The starting design was a 119-residue nanobody that used all three CDRs and part of its framework to sit against an AbiEi antitoxin, a transcriptional regulator from a Bacteroidota type IV toxin-antitoxin system. All structures and binding outcomes here were computed, not measured.

Target: MESVENKIISYIKRKPKGELLFAEDFIAFADTKRINKALERLHDRKQLTRMAMGIYTRPKEDPVVGKVLPTVEQVARAIAKRDKARIVPTGAQALYQLGLTNQVPINVVFYTDASDRKIQVGKRKITFKKGAARNLSYKGKLSTLAIQAMKSIGKDQIRPEEIQLIRKRIEEEDPTLLQHDLRLAPAWIRILLQSKMPDHD

Starting nanobody: EVQLVESGGGLVQAGGSLRLSCAASGFTFNFLLMYWYRQAPGKQRVVVASILSPSITYYSNSVKGRFTISRDNAKNTVYLQMNSLKPEDTAVYYCARRILTPDNKGFHWGQGTQVTVSS

Computed backbone of the complex, before any changes:
């Protein structure tokens, strides 16, 4: 009665702009081939923007910058949530997210407890690589970034001003999550990030 | 091309003031930790100050209270206001930022600007 395309349109109108939509969300409407064709037609008519194969959004509109697309990290998080997988960014992504570099990684790498995958998102790529269980048990967003950035720089190369920046950034983390994650971190990171800083630095 | 160009160095008497500038080109540095380092004759480069935002700054103990780091993101420029200068502040002053190298430990340095403080 109602076309697959019209069923999809009705469904997506109930969702906020900027939300990521997966082709698998529509399997109740039709077979995969018909769903994919309908999503491609909606993309061609500019009613959806394709972020990656099988992943779409209705972009938010900003009066100054125009279309605002989901970030590569938001795409990675959405994939992980749907796959019921844990992911943790590697050090390059953590350095970027904390402001320690402004170089945007072209290949954004995450450790995962699910399968290895590579997903093209525009000119950038998400790479999921299997990681050790301990490294995938971090719970805090900011504490995970801090630990991964410090591991990437290394004990001998991290600067006092970088430690101070990282401490400022993790002040916004839930203290329970921070404490949990610090117990899993290398001892030198835990010592530097737990309570008291030296007064002279 | 990505460049960091320091300026504002010179000769000044003890107790005087100088303002250093670091102009960045080829990138924008909004939400990026920017550093001032200095290297005195015969010594290693050491951090002087750094800034991510007006509320997130760092100063080495030797310059706290005398030096002020600031930034103008619209001009892609970092400043170092140096007051109450001492002969021990004599050094080449470098602007710097961390960059991604294969080991994630690299820095990009400017050319440096000489500051000489006479007694």

Numbering is sequential along each chain, not an antibody scheme. CDR1 and CDR3 met the target's Gly99 to Gln103 loop, while CDR2 lay against the helix carrying Glu161, Leu165 and Lys168. Binder Tyr35 and Arg98 both reached Glu162 on that helix. Each variant was made from, and compared with, the best design so far, called the template.

Tyr35Gln + Ile56Val lowered predicted affinity. Tyr35 had rested against target Glu161 and hydrogen-bonded to Glu162, while Ile56 covered target Leu165 and Lys168. Both replacements were smaller and may have left the helix less covered, but the variant could not be placed reliably.

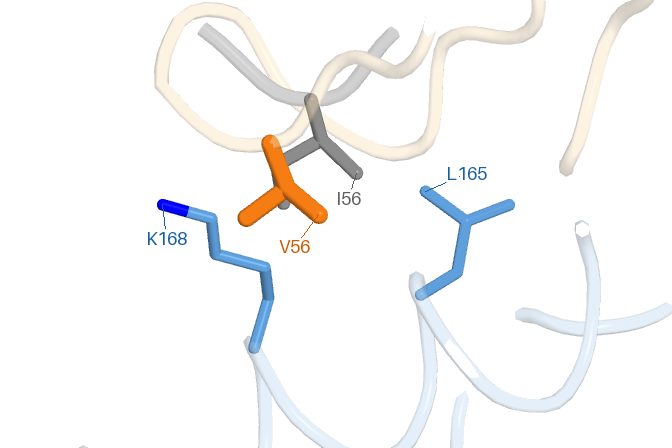
Ile56Val near target Leu165 and Lys168, with the old side chain gray, the new one orange and target residues blue. These views use one predicted model apiece and draw its polar contacts as dashes; the text goes by what most predictions agree on, which may be fewer bonds.

In this binder, Leu52Ile reduced modelled binding. Leu52 had leaned on target Leu165. No dependable pose emerged, but since isoleucine is similarly hydrophobic, its branching next to the backbone was a plausible cause.

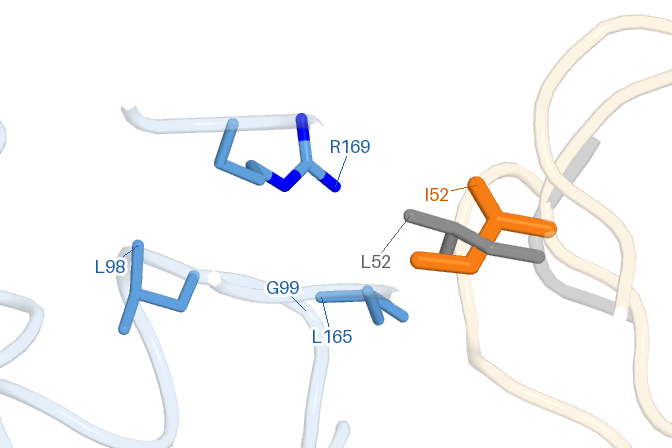
Leu52Ile beside target Leu98, Gly99, Leu165 and Arg169.

With the template as baseline, Leu33Ile + Tyr58Asp lowered computed affinity. Leu33 had paired its backbone with target Gly99 and touched Leu165, and the Tyr58 ring had lain across target Pro160, Glu161 and Gln164. The new geometry was uncertain, and neither edit could be blamed alone.

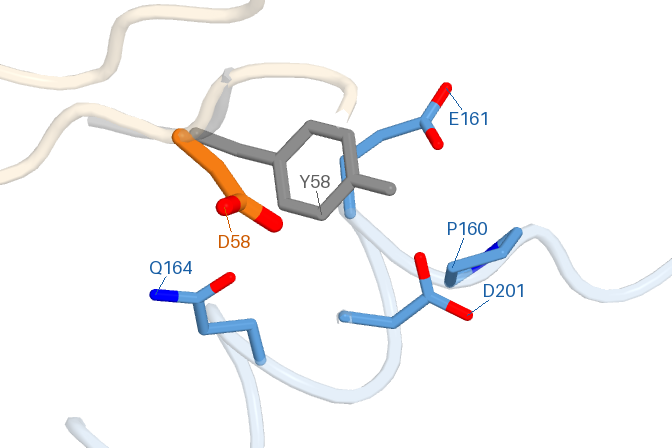
Tyr58Asp laid onto the template's pose, near target Pro160, Glu161 and Gln164.

The verdict on Tyr58Arg + Leu100Glu was reduced predicted binding. Binder Leu100 had nestled against target Ala92, Thr101 and Gln103. Putting charges there and in place of the Tyr58 ring may have spoiled both packing patches, though no trustworthy pose confirmed it.

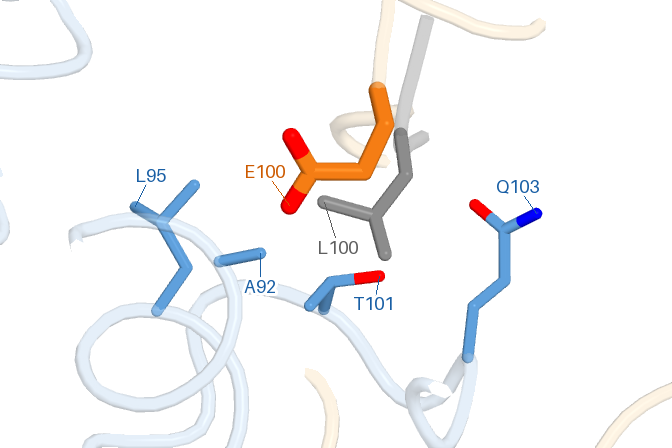
Leu100Glu overlaid on the template's pose, among target Ala92, Leu95, Thr101 and Gln103.

Leu32Thr + Arg98Ile came out as a worse binder in the model. Leu32 had contacted target Thr101 and Asn102, while Arg98 lay against target Ile153 and formed a salt bridge with Glu162. Isoleucine cannot supply that charge, a possible cost, but the paired edits and unresolved pose left the cause open.

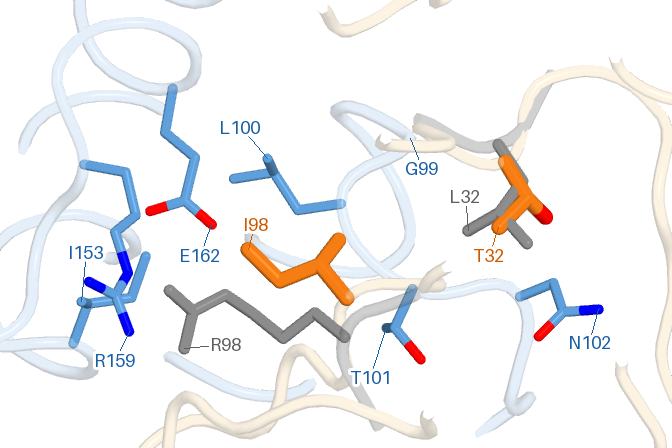
Leu32Thr + Arg98Ile on the template's pose, with target Thr101, Asn102, Ile153 and Glu162.

Arg98Tyr on its own lowered expected affinity. Its placement was unclear, but a neutral ring cannot form the salt bridge to target Glu162, suggesting that bulk was no substitute for arginine.

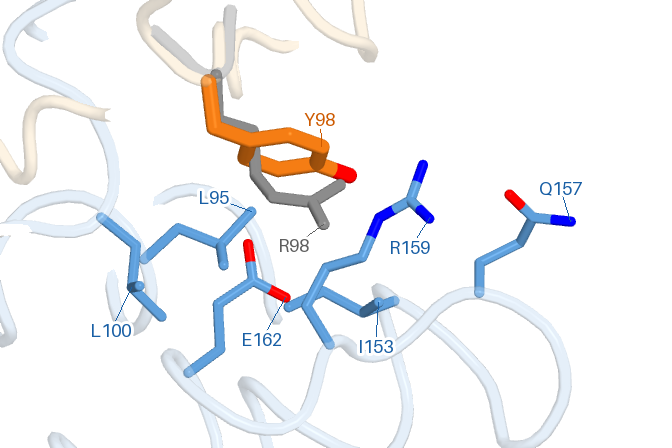
Arg98Tyr on the template's pose, near target Ile153, Arg159 and Glu162.

Leu32Gly greatly boosted predicted binding, and this variant became the template. Glycine only grazed the target loop where leucine had pressed on Thr101 and Asn102. Binder Thr28 lost its backbone hydrogen bond to target Asn102, and Phe31 left target Gly99 and Arg169. In exchange, the Arg98 backbone bonded to target Thr101, and binder Leu100 reached target Pro105. Removing the side chain may have let CDR3 settle more closely against the loop.

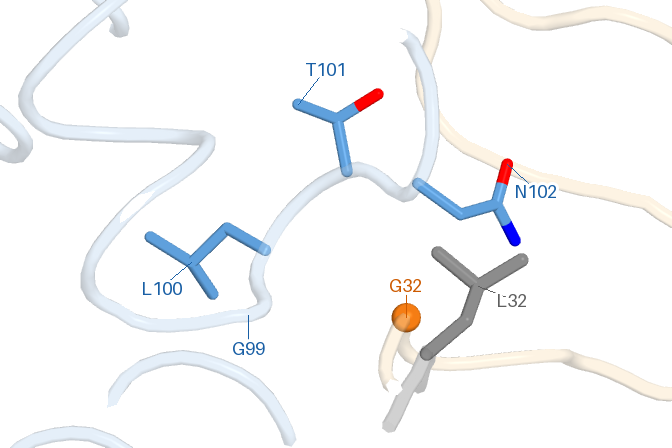
Leu32Gly beside target Gly99, Leu100, Thr101 and Asn102.

Against that new baseline, Phe31Asn + Tyr58Asp raised computed affinity, and both edits were carried forward. Phe31 no longer had a stable contact, and Asn31 merely brushed target Gly99. Asp58 traded ring packing on target Glu161 and Gln164 for a salt bridge with Lys168, which also bonded to the binder's Thr57 backbone. Elsewhere, Asn104 gained contact with target Ile153, and Leu52 left target Leu165. The charge pairing plausibly helped, but Asp58 was never tested alone and had earlier been part of a losing pair.

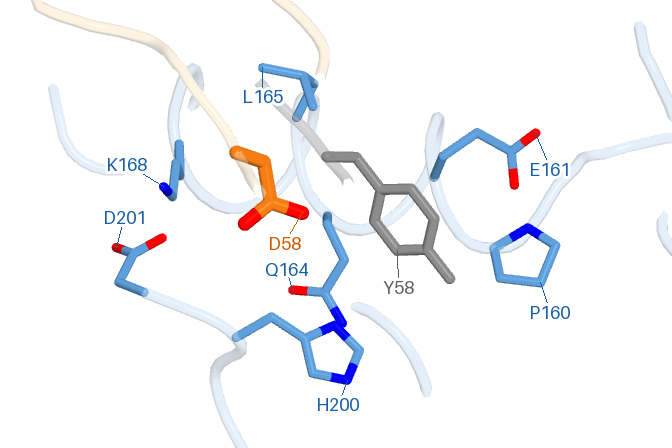
Tyr58Asp near target Glu161, Gln164, Leu165 and Lys168.

The prediction for Arg98Lys + Leu100Asp was sharply reduced binding, with no reliable pose. Lysine kept the charge facing target Glu162 but lacked arginine's broad hydrogen-bonding group. Aspartate put a short, charged side chain where leucine had fitted against target Ala92 and Pro105. Either could have unsettled CDR3.

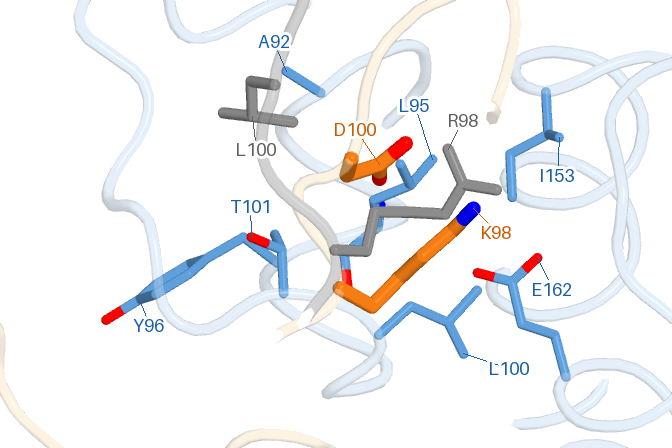
Arg98Lys + Leu100Asp on the template's pose, with target Ala92, Thr101, Ile153 and Glu162.

Phe29Tyr + Leu33Arg was modelled as a far worse binder. The Phe29 backbone had bonded to target Asn102, and Leu33 had sat against target Leu100 and Leu165. The complex was poorly defined, but a long, charged arginine seemed ill suited to those leucines.

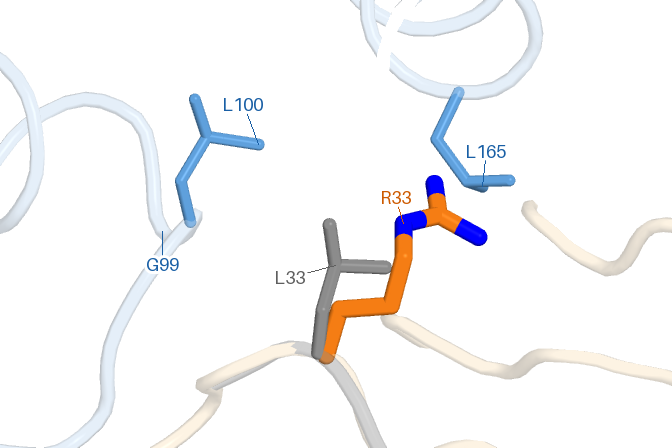
Leu33Arg on the template's pose, beside target Gly99, Leu100 and Leu165.

Relative to the template, Leu52Gln lowered predicted affinity a great deal. Leu52 had by then come to lie against target Gly99 and Arg169. A polar amide may have been harder to bury there, although the model gave no firm placement.

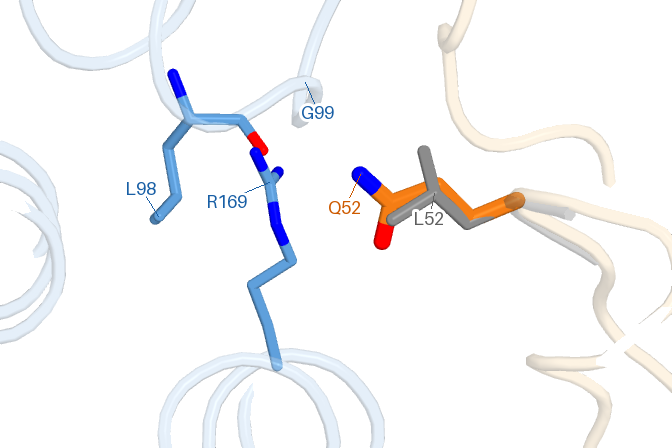
Leu52Gln on the template's pose, near target Leu98, Gly99 and Arg169.

Leu52Ile + Phe107Tyr reduced expected binding. Ile52 kept leucine's contacts with target Gly99 and Arg169, while Tyr107 stayed against target Arg159 and added a hydrogen bond to Glu162. Binder Asn104 lost touch with target Ile153. These contacts did not clearly explain the decline, though Leu52Ile had already fared worse alone.

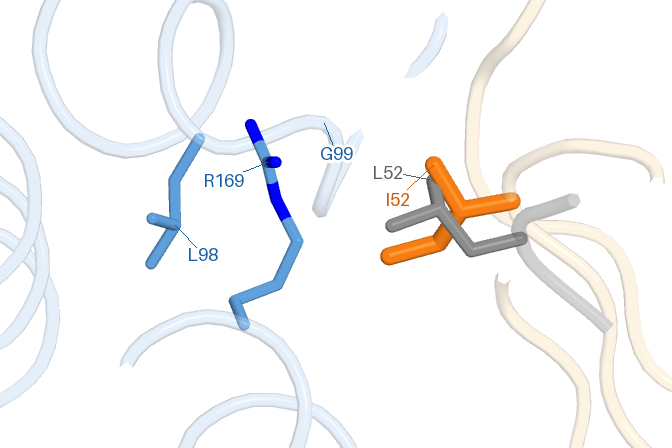
Leu52Ile with target Leu98, Gly99 and Arg169.

Compared with the same template, Phe107Trp greatly lowered computed affinity. The larger ring still met target Arg159, but Arg98 lost its backbone bond to target Thr101 and its packing against Ile153. Binder Leu100 and Lys105 picked up that isoleucine instead, suggesting an unfavorable rearrangement of CDR3.

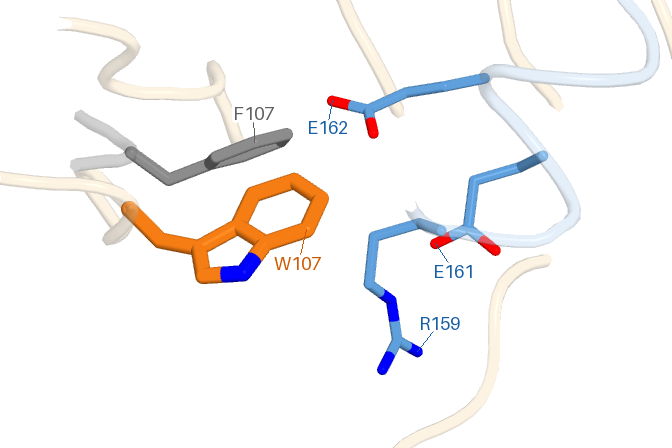
Phe107Trp near target Arg159, Glu161 and Glu162.

The modelled verdict on Met34Gln + Arg97Asn was reduced binding. Both positions only skimmed target Asn102 before and after. The Gly32 backbone gained a bond to that residue and Ile99 reached target Gln103, while Asn104 left target Ile153. The contacts offered no clear cause; residue 34 usually points into a nanobody's core, so glutamine may have weakened CDR1's support.

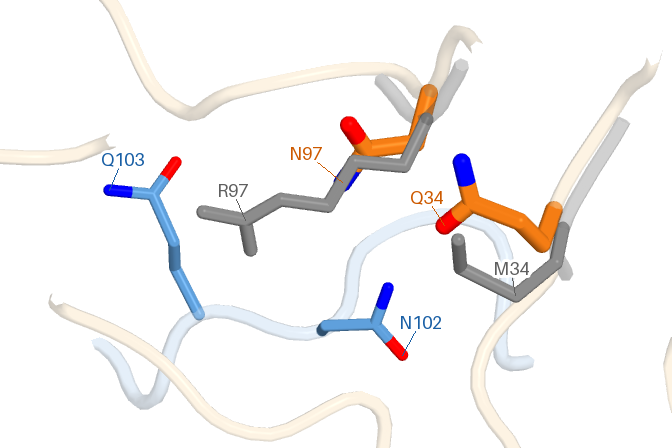
Met34Gln + Arg97Asn beside target Asn102 and Gln103.

Phe29Arg + Ser50Lys was predicted to bind far worse, and its position on the target remained unsettled. Phe29 had contacted target Asn102 through its backbone, and its ring may have helped shape CDR1. Ser50 had sat at the edge of target Leu165, where a long, charged lysine might fit poorly.

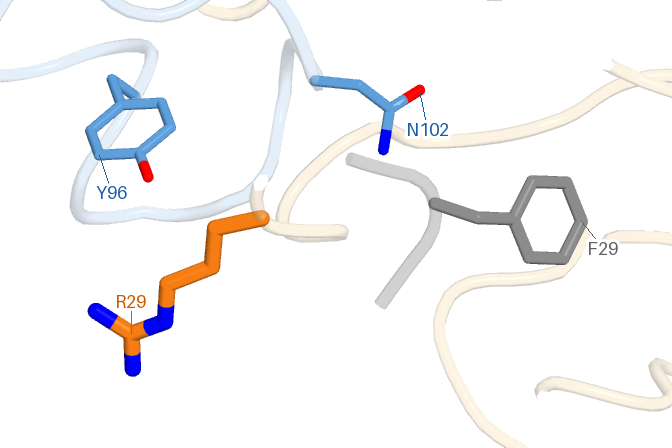
Phe29Arg on the template's pose, near target Tyr96 and Asn102.

Asn30Gly + Leu33Thr raised predicted affinity and became the template. Asn30 had only brushed target Asn102, and glycine made no lasting contact. Thr33 kept the backbone pairing with target Gly99 and the contact with Leu165, while its hydroxyl added a hydrogen bond to the Gly99 backbone. Tyr35 also reached target Leu165, although binder Leu100 left target Thr101 and Asn104 left target Ser152 and Ile153. Threonine's hydroxyl and methyl plausibly suited this boundary between backbone and hydrophobic surface, but neither edit was isolated.

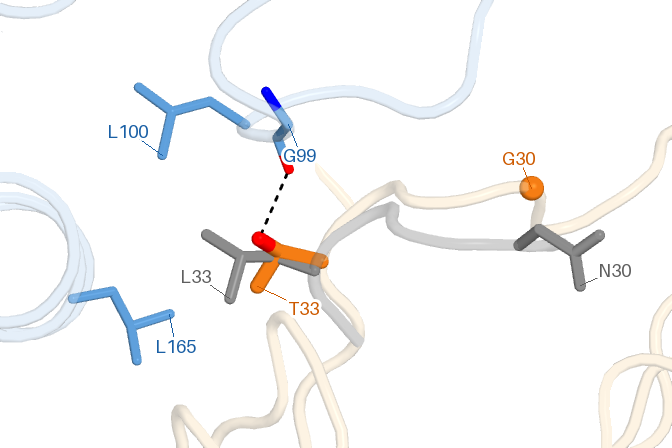
Asn30Gly + Leu33Thr with target Gly99, Leu100 and Leu165.

In this binder, Phe107Leu reduced computed binding. Phenylalanine had spanned target Arg159 and Glu162, whereas leucine reached only Arg159. New contacts between binder Tyr37 and that arginine apparently did not make up for the flat ring.

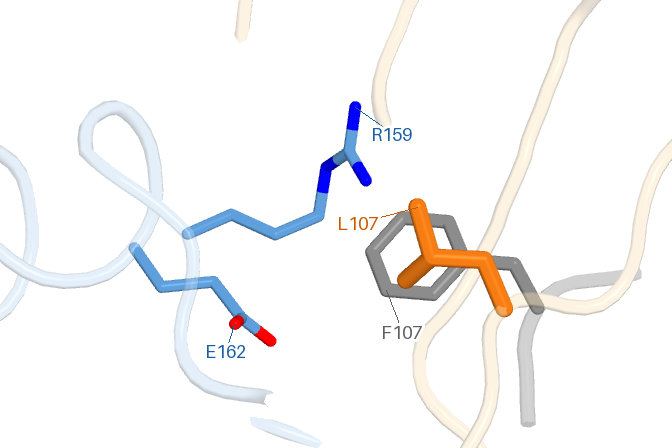
Phe107Leu beside target Arg159 and Glu162.

With the updated template as baseline, Phe107Trp sharply lowered expected affinity. No credible pose emerged this time; the indole may have been too large for phenylalanine's place against target Arg159 and Glu162.

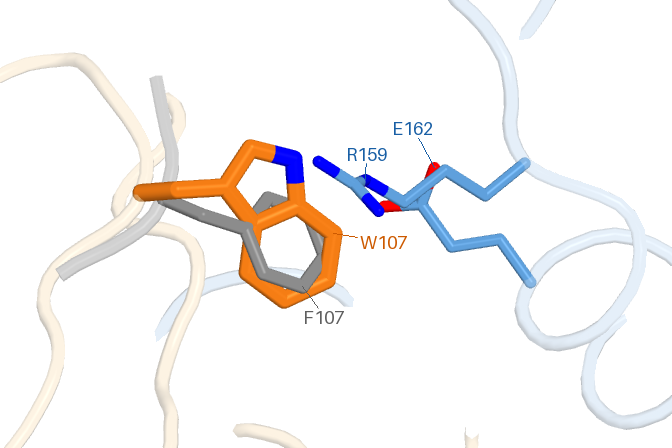
Phe107Trp on the template's pose, beside target Arg159 and Glu162.

The best design overall carried Asn30Gly + Phe31Asn + Leu32Gly + Leu33Thr + Tyr58Asp. It had a confidently modelled interface and was predicted to bind far better than the start.

Final nanobody: EVQLVESGGGLVQAGGSLRLSCAASGFTFGNGTMYWYRQAPGKQRVVVASILSPSITDYSNSVKGRFTISRDNAKNTVYLQMNSLKPEDTAVYYCARRILTPDNKGFHWGQGTQVTVSS

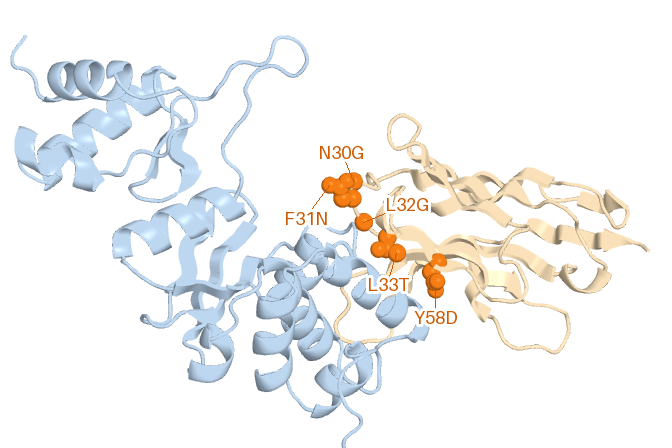
The whole final complex, with the target pale blue, the binder pale orange and side chains that differ from the start as orange spheres.

Along the target's Gly99 to Pro105 loop, the predictions favored a close approach with backbone hydrogen bonds: glycine at binder position 32, threonine at 33 (tested with Gly30) and a hydrophobic leucine at 100. Along the target helix, they favored Tyr35 against Glu161 and Leu165, Leu52 and Ile56 against Arg169, and complementary charges, with binder Arg98 facing Glu162 and Asp58 (kept with Asn31) facing Lys168. Phenylalanine fitted best at binder position 107.

Single edits argued against leucine at 32, isoleucine or glutamine at 52, tyrosine at 98, and leucine or tryptophan at 107. Less directly, paired edits disfavored shrinking Tyr35 and Ile56, replacing Met34 and Arg97, a positive charge at 29, 33, 50 or 58, and a negative charge at binder position 100.